# Mutational analysis of a minibinder against a Paenibacillus activator domain protein

The target is a bacterial transcriptional activator domain-containing protein from Paenibacillus sp. PCH8, and the sequence studied may represent a single domain of it.

Target sequence: MEEISKVYLEECQPEQAEVIIKEALQLLDQQDEGMLRAKLYRLLGIVFHEKNNRNEGYYFLRMSHDLLKRIYANREANISHQLLLLSLQDRKMNYEDYKSFIK

The site is largely helical, with aliphatic side chains lying among tyrosines and charged residues. A 93-residue minibinder engages it chiefly through binder helices 2 and 5.

Starting binder sequence: SDEDFDDLLISSGSAYLIAEIFIVLVEIIEKLAKSSSVKKIFDKGEDPKDIIKEFKKEFIKAMKSKKSSAYKLLIILLKYIRKVKAIKKKSDQ

Structure prediction before any mutation:
Amino acid sequence: MEEISKVYLEECQPEQAEVIIKEALQLLDQQDEGMLRAKLYRLLGIVFHEKNNRNEGYYFLRMSHDLLKRIYANREANISHQLLLLSLQDRKMNYEDYKSFIK
Amino acid sequence: SDEDFDDLLISSGSAYLIAEIFIVLVEIIEKLAKSSSVKKIFDKGEDPKDIIKEFKKEFIKAMKSKKSSAYKLLIILLKYIRKVKAIKKKSDQ
Repeated sequence: MEEISKVYLEECQPEQAEVIIKEALQLLDQQDEGMLRAKLYRLLGIVFHEKNNRNEGYYFLRMSHDLLKRIYANREANISHQLLLLSLQDRKMNYEDYKSFIK
Repeated sequence: SDEDFDDLLISSGSAYLIAEIFIVLVEIIEKLAKSSSVKKIFDKGEDPKDIIKEFKKEFIKAMKSKKSSAYKLLIILLKYIRKVKAIKKKSDQ
């Protein structure tokens, strides 16, 4: 546990995570149910906030929230909504924030 | 829930992000394996159950390694994304 945490804290790779999430989105073109796309948009929003790109981060969190509301996935939409509130408060998103929303 | 992933989620935000991407990607592969158009290509080539098994094995092994890093885990994610993309691209032709 502690050794794994030290490794990950020292090697943040938000640019690589962005590439991976965008590549994964290409798997969802016309066979997408909305839920998986919305989850990837949420993760991409978190990545852009890690890069201090708040405009793009807000955009993808909103797309996630709107998709989840459209498919009546209100629990998942509330998670994206809470992340949007943190974005508006100019706060860095972290694991404790996300964990508290998914409980 | 996998206890190794619960431990990862307790750590840094990068570790959480990587774990969540892995979970979503497994769900994407499972969904694609059930799609009638993509299933035909899987049936001719690589069994999606084997792909998922190899993916989980490789990722979890790397996650438990003392030499593990976020970069190494992300490379594994990219490897399997591109493998599945190639299969899906064949199904679209």

Binder helix 2 runs from target Tyr95 and Tyr98, past Leu43 and Lys39, to Leu36 and Leu27. Helix 5 follows the target from Gln13 through Ile20 and Glu23 to Leu27. Every complex described here is a computed model, and every outcome is a prediction rather than a measurement. Each mutant is made from, and compared with, the best binder so far, termed the incumbent.

## 1. Leu8Gln, Ser14Ala and Leu77Phe

Together, Leu8Gln, Ser14Ala and Leu77Phe are predicted to weaken binding. Glutamine in helix 1 gives up the leucine's packing against target Tyr8, and alanine in the following loop loses target Cys12. Phe77 keeps its predecessor's contact with target Ile20, while binder Ala70 parts from target Glu11. Reduced packing may explain the loss, but no single mutation can be blamed. The starting design remains the incumbent.

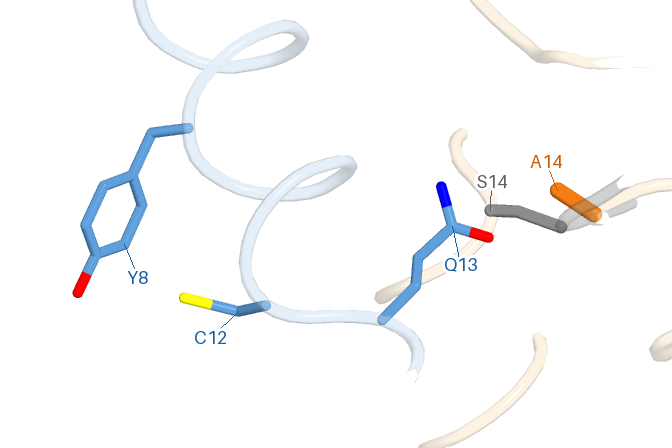
Ser14Ala beside target Tyr8, Cys12 and Gln13, with the old side chain in gray, the new one in orange and target residues in blue. These views use one predicted model apiece and draw its polar contacts as dashes; the text counts only contacts that most of the models share.

## 2. Ile10Ala, Ser69Lys and Leu74Ala

The combination of Ile10Ala, Ser69Lys and Leu74Ala is predicted to be harmless, though it is not adopted. Ala10 in helix 1 loses target Tyr95, and loop position 69 remains marginal. In helix 5, Leu74 rests against target Gln13, Gln16, Ala17 and Ile20, whereas alanine only grazes Ile20. The binder shifts, bringing its Leu17 against target Ile46 and its Ile21 against target Ile20, which may compensate.

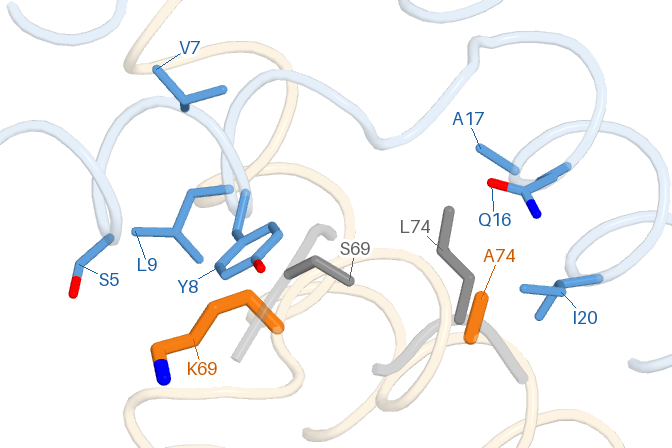
Leu74Ala and Ser69Lys, with target residues including Leu9, Gln16, Ala17 and Ile20.

## 3. Ser12Asn, Ile23Lys and Ile81Val

Ser12Asn, Ile23Lys and Ile81Val yield a predicted gain, and all three pass into the new incumbent. The smaller Val81 in helix 5 releases target Ile20 but retains Glu23 and Ala24. Binder Leu17 gains packing with target Ile46, as does binder Arg82 with target Glu23. Neither Asn12 in helix 1 nor Lys23 in helix 2 contacts the target consistently. Valine may let the helices settle more favorably, although its contribution is not isolated.

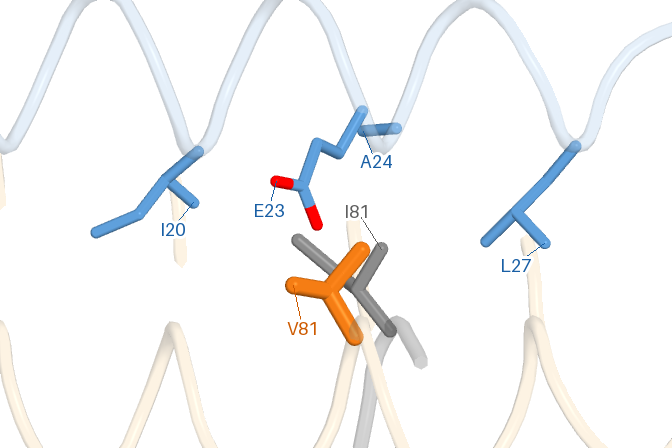
Ile81Val among target Ile20, Glu23, Ala24 and Leu27.

## 4. Glu27Tyr

Glu27Tyr causes a large predicted loss and is discarded. The helix 2 glutamate lies against target Leu36 and forms a salt bridge with target Lys39. Tyrosine preserves only the Leu36 contact, and binder Leu17 loses target Ile46. Exchanging a complementary charge for a bulky ring probably suits the lysine's surroundings poorly, though the effects of charge and size cannot be separated.

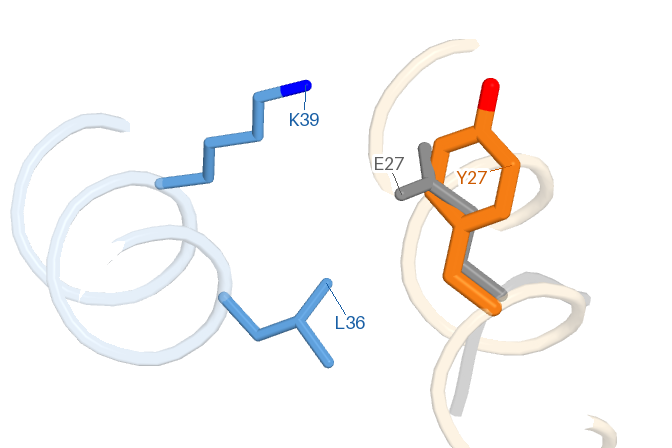
Glu27Tyr next to target Leu36 and Lys39.

## 5. Val84Leu

Val84Leu leaves predicted binding essentially unchanged. Either side chain at this helix 5 position meets target Leu27, as might be expected of a conservative aliphatic exchange. Binder Leu32 loses its own contact with that leucine, so the extra carbon may simply redistribute packing. The incumbent keeps valine.

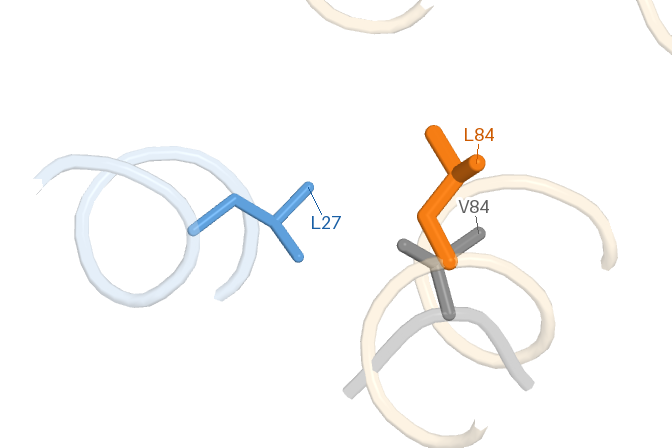
Val84Leu and target Leu27.

## 6. Ser14Met

Ser14Met is predicted to be neutral and is not carried forward. In the incumbent this loop serine has no persistent partner, whereas methionine reaches target Pro14, and binder Tyr16 picks up target Lys99. The added contacts bring no evident advantage.

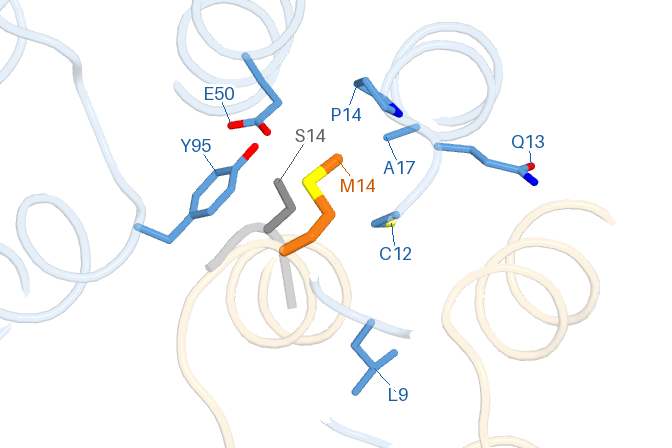
Ser14Met with target residues including Cys12, Gln13 and Pro14.

## 7. Leu17Gln, Leu74His and Leu78Tyr

Introducing Leu17Gln, Leu74His and Leu78Tyr is predicted to be harmful, so the incumbent stands. Leu17 in helix 2 covers target Leu43, Ile46 and Val47, of which glutamine retains only Ile46. In helix 5, His74 keeps the leucine's partners, and Tyr78 adds target Val19 to Ile20. A polar amide on an aliphatic patch is a plausible cause, but the helix 5 mutations may also contribute.

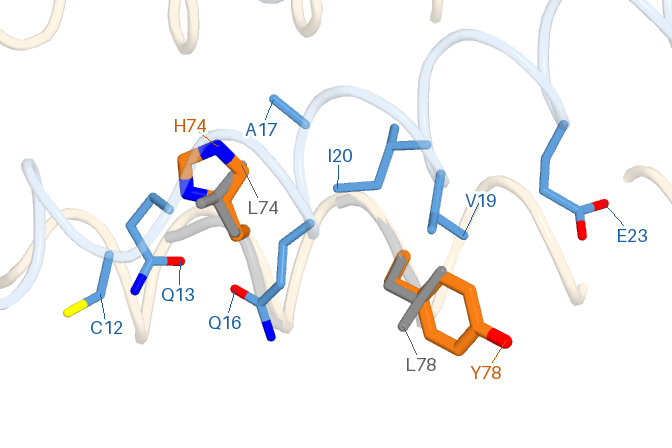
Leu74His and Leu78Tyr, with target residues including Gln13, Gln16, Val19 and Ile20.

## 8. Tyr16Met

Tyr16Met produces neither a predicted gain nor a loss. Methionine, early in helix 2, lies against target Tyr95 and Tyr98 just as tyrosine does. A sizeable nonpolar side chain therefore seems sufficient for these rings, even without being aromatic. Tyrosine stays in the incumbent.

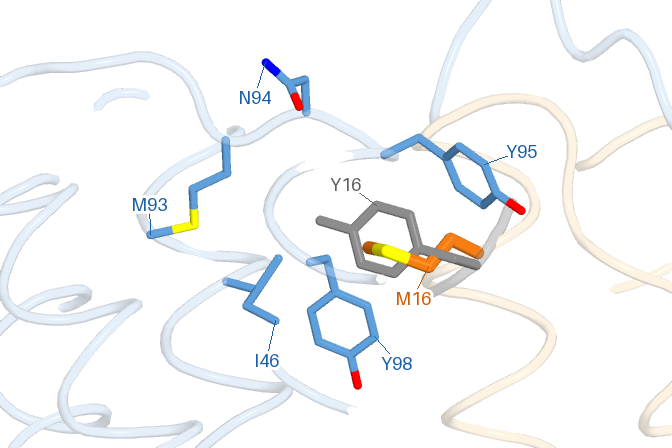
Tyr16Met amid target Ile46, Met93, Asn94, Tyr95 and Tyr98.

## 9. Ala15Asp

Ala15Asp is predicted to strengthen binding, and this mutant becomes the incumbent. The loop alanine has no stable contact with the target, while aspartate sits near target Glu50, where like charges should repel. The contacts thus do not explain the result. Aspartate often stabilizes the amino terminus of a helix, and this one immediately precedes helix 2, but such a role is conjecture.

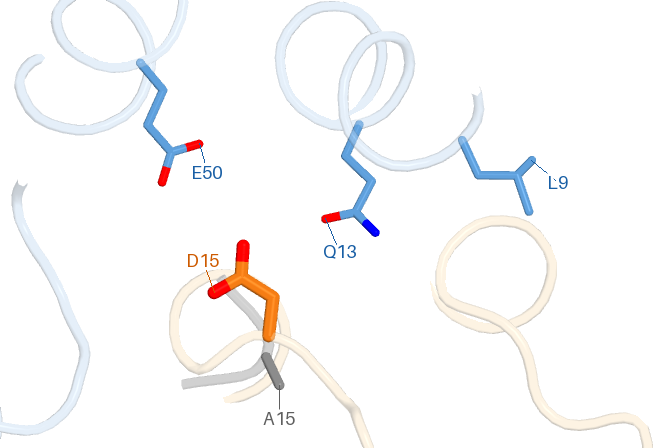
Ala15Asp with target Leu9, Gln13 and Glu50.

## 10. Asp6Glu, Glu20Pro and Leu32Pro

Asp6Glu, Glu20Pro and Leu32Pro are together predicted to weaken binding severely, and none is retained. Glu20 lies against target Leu43 and Tyr98 and hydrogen bonds to the latter, whereas proline keeps only Leu43. Pro32 loses target Leu27, position 6 in helix 1 stays peripheral, and the binder moves on the site. Because proline lacks a backbone amide hydrogen, placing two in helix 2 probably distorts it.

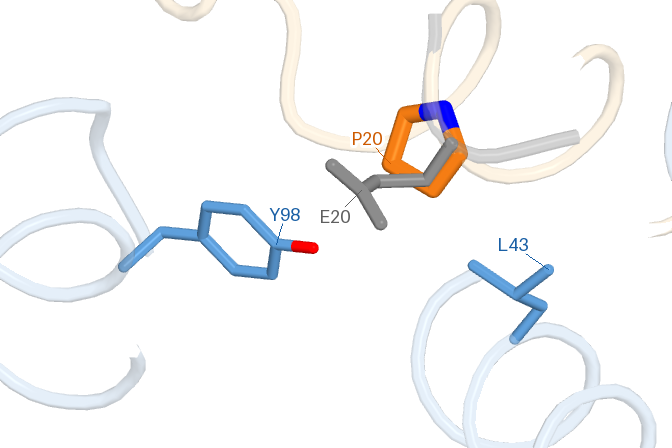
Glu20Pro beside target Leu43 and Tyr98.

## 11. Glu20Asp

Glu20Asp alone gives a large predicted loss. The shorter acid still touches target Leu43, but its packing and hydrogen bond move from target Tyr98 to Tyr95. The binder is displaced, and its Tyr16 no longer nestles against either ring. Since charge is conserved, side-chain reach and nonpolar surface appear to matter here. The incumbent keeps glutamate.

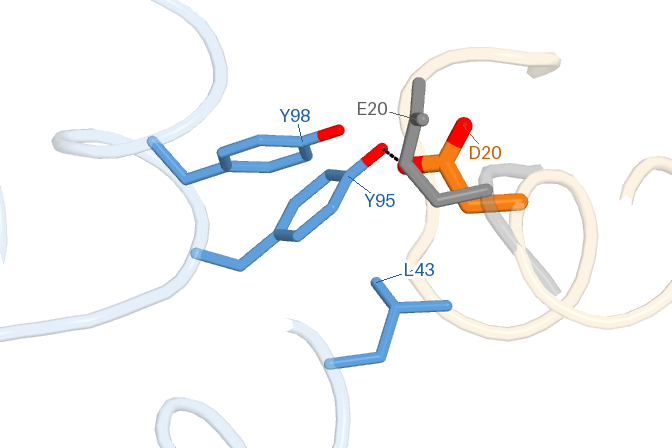
Glu20Asp with target Leu43, Tyr95 and Tyr98.

## 12. Tyr16Glu

Tyr16Glu is predicted to be very harmful and is rejected. In the incumbent, Tyr16 contacts target Tyr95 and Tyr98 and hydrogen bonds to the backbone of target Met93. Glutamate offers only a backbone hydrogen bond to Tyr95, the binder repositions, and its Glu20 loses the hydrogen bond to target Tyr98. Given the tolerance of methionine, the likely fault is a charge where nonpolar packing is needed.

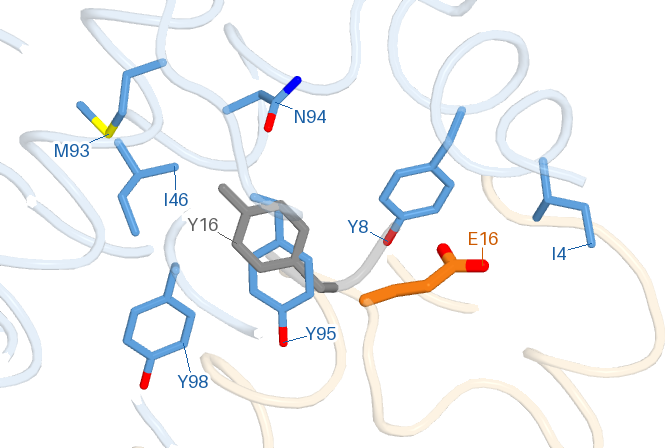
Tyr16Glu and target residues including Met93, Tyr95 and Tyr98.

## 13. Glu3His, Asp15Glu and Glu27Trp

Combining Glu3His, Asp15Glu and Glu27Trp results in a large predicted loss, leaving the incumbent in place. Trp27 spreads over target Met35, Leu36 and Lys39 but forfeits the salt bridge, and binder Lys85 loses its bridge to target Glu23. Neither His3 in helix 1 nor Glu15 has a lasting target contact. The resemblance to Glu27Tyr implicates the large ring, although replacing Asp15 may add to the cost.

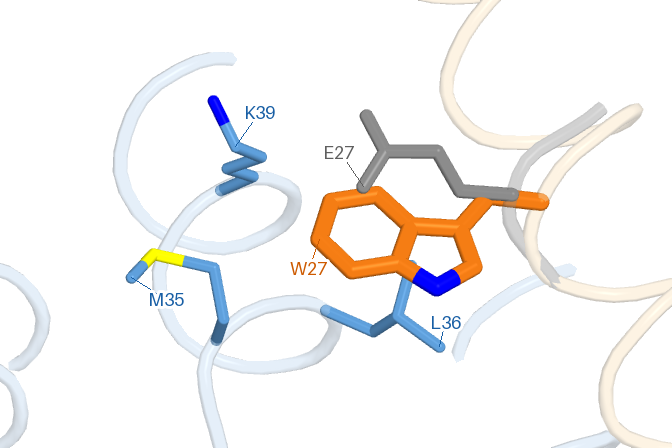
Glu27Trp alongside target Met35, Leu36 and Lys39.

## 14. Tyr71Ala

Tyr71Ala is predicted to be harmless. Near the start of helix 5, the incumbent's tyrosine leans on target Gln16, while alanine meets target Leu9 instead. The ring apparently contributes little, but its removal offers no advantage and is not adopted.

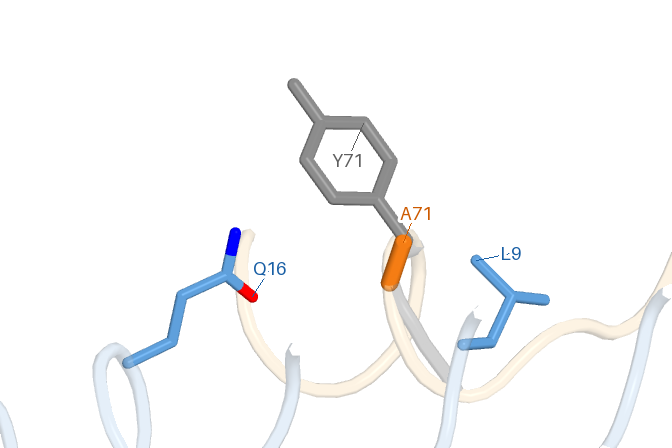
Tyr71Ala with target Leu9 and Gln16.

## 15. Tyr16Phe, Glu20Leu and Glu27Asp

With Tyr16Phe, Glu20Leu and Glu27Asp, predicted binding stays about the same, and the incumbent is retained. Phe16 loses the hydroxyl's hydrogen bond but contacts target Met93, Asn94, Tyr95 and Tyr98. Leu20 preserves packing with target Leu43 and Tyr98 without a hydrogen bond, suggesting that packing matters more than charge there. Asp27 only brushes target Leu36 and Lys39. The salt bridge is therefore either dispensable or offset, perhaps by new contacts of binder Val24 with target Leu43 and binder Ile28 with target Leu40.

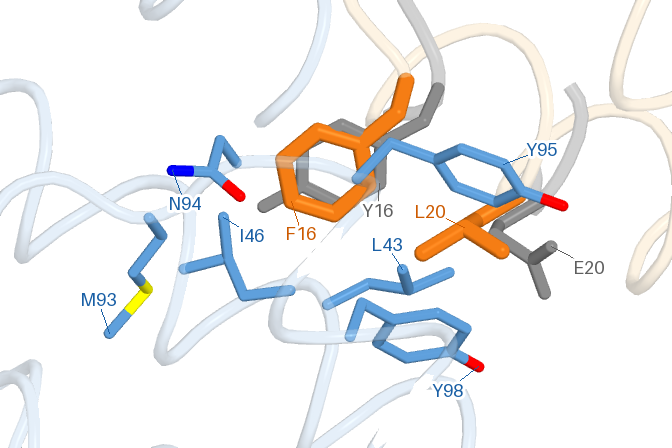
Tyr16Phe and Glu20Leu, with target residues including Leu43, Met93, Tyr95 and Tyr98.

## 16. Tyr71Pro

Tyr71Pro has no appreciable predicted effect and is not kept. Proline trades target Gln16 for Leu9 and Gln13. Its tolerance agrees with that of alanine and may reflect its position near the beginning of helix 5, where proline is more easily accommodated than in mid-helix.

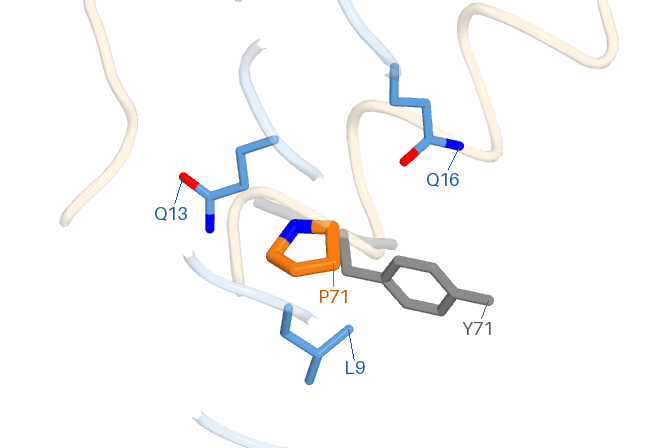
Tyr71Pro near target Leu9, Gln13 and Gln16.

## 17. Lys85Ala

Lys85Ala is predicted to weaken binding greatly, so lysine stays. This helix 5 residue lies along target Glu23 and Leu27, forming a salt bridge with Glu23 and a hydrogen bond with target Gln26. Alanine scarcely reaches Leu27, and binder Leu74, Leu77 and Val81 also lose packing. The lysine's long chain and charged tip seem to help seat the whole helix.

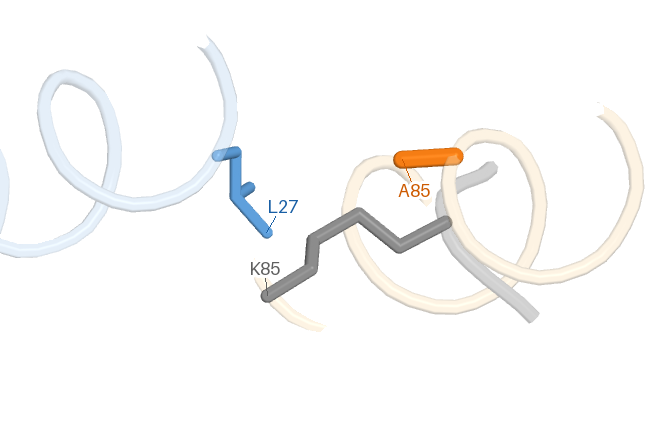
Lys85Ala beside target Leu27, with the old binder superimposed on the new pose.

## 18. Ala70Gln, Leu77Phe and Val81Phe

Ala70Gln, Leu77Phe and Val81Phe, all in helix 5, bring a large predicted loss and are discarded. In the incumbent, Ala70 skims target Gln13, Leu77 meets target Ile20, and Val81 fits against target Glu23 and Ala24. The mutant cannot be placed reliably on the target, so its contacts are unknown. Crowding by the phenylalanines is possible, and Leu77Phe also occurs in mutant 1, but neither is tested alone.

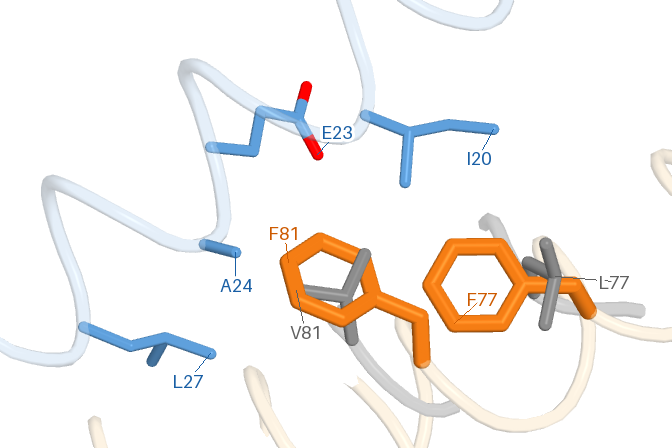
Val81Phe and Leu77Phe with target Ile20, Glu23, Ala24 and Leu27.

## The final design and the preferences of the site

The best design overall is mutant 9, which carries Ser12Asn, Ala15Asp, Ile23Lys and Ile81Val. It shows a large predicted gain over the starting binder, and its interface is modelled with confidence.

Final binder sequence: SDEDFDDLLISNGSDYLIAEIFKVLVEIIEKLAKSSSVKKIFDKGEDPKDIIKEFKKEFIKAMKSKKSSAYKLLIILLKYVRKVKAIKKKSDQ

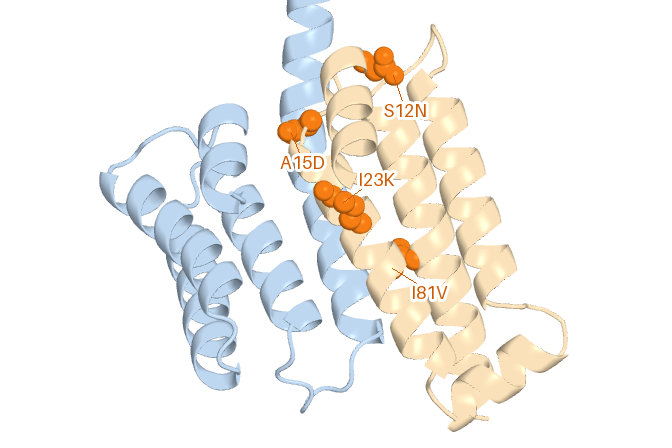
The whole final complex, with the target in pale blue, the binder in pale orange and side chains that differ from the start as orange spheres.

On binder helix 2, the predictions favor a substantial, largely nonpolar residue at position 16 against target Tyr95 and Tyr98, and a side chain at 20 that spans target Leu43 and Tyr98, as glutamate does and leucine can in combination. Leucine appears suited to position 17, facing target Leu43, Ile46 and Val47. Glutamate at 27 complements target Lys39, although aspartate is tolerated alongside other mutations. Binder Ile21, Val24 and Ile28 complete the nonpolar face but remain untested. In the preceding loop, Asp15 is favored over alanine for reasons the contacts do not reveal.

On helix 5, the predictions favor lysine at 85, engaging target Glu23, Gln26 and Leu27. Combined mutations point, less securely, to aliphatic residues of modest size at binder positions 77 and 81, whereas 71 is permissive and 84 accepts valine or leucine. The binder changes to avoid are an acid at 16, aspartate at 20, a large aromatic at 27 and truncation at 85, and probably also a polar residue at 17, prolines within helix 2 and paired phenylalanines at 77 and 81.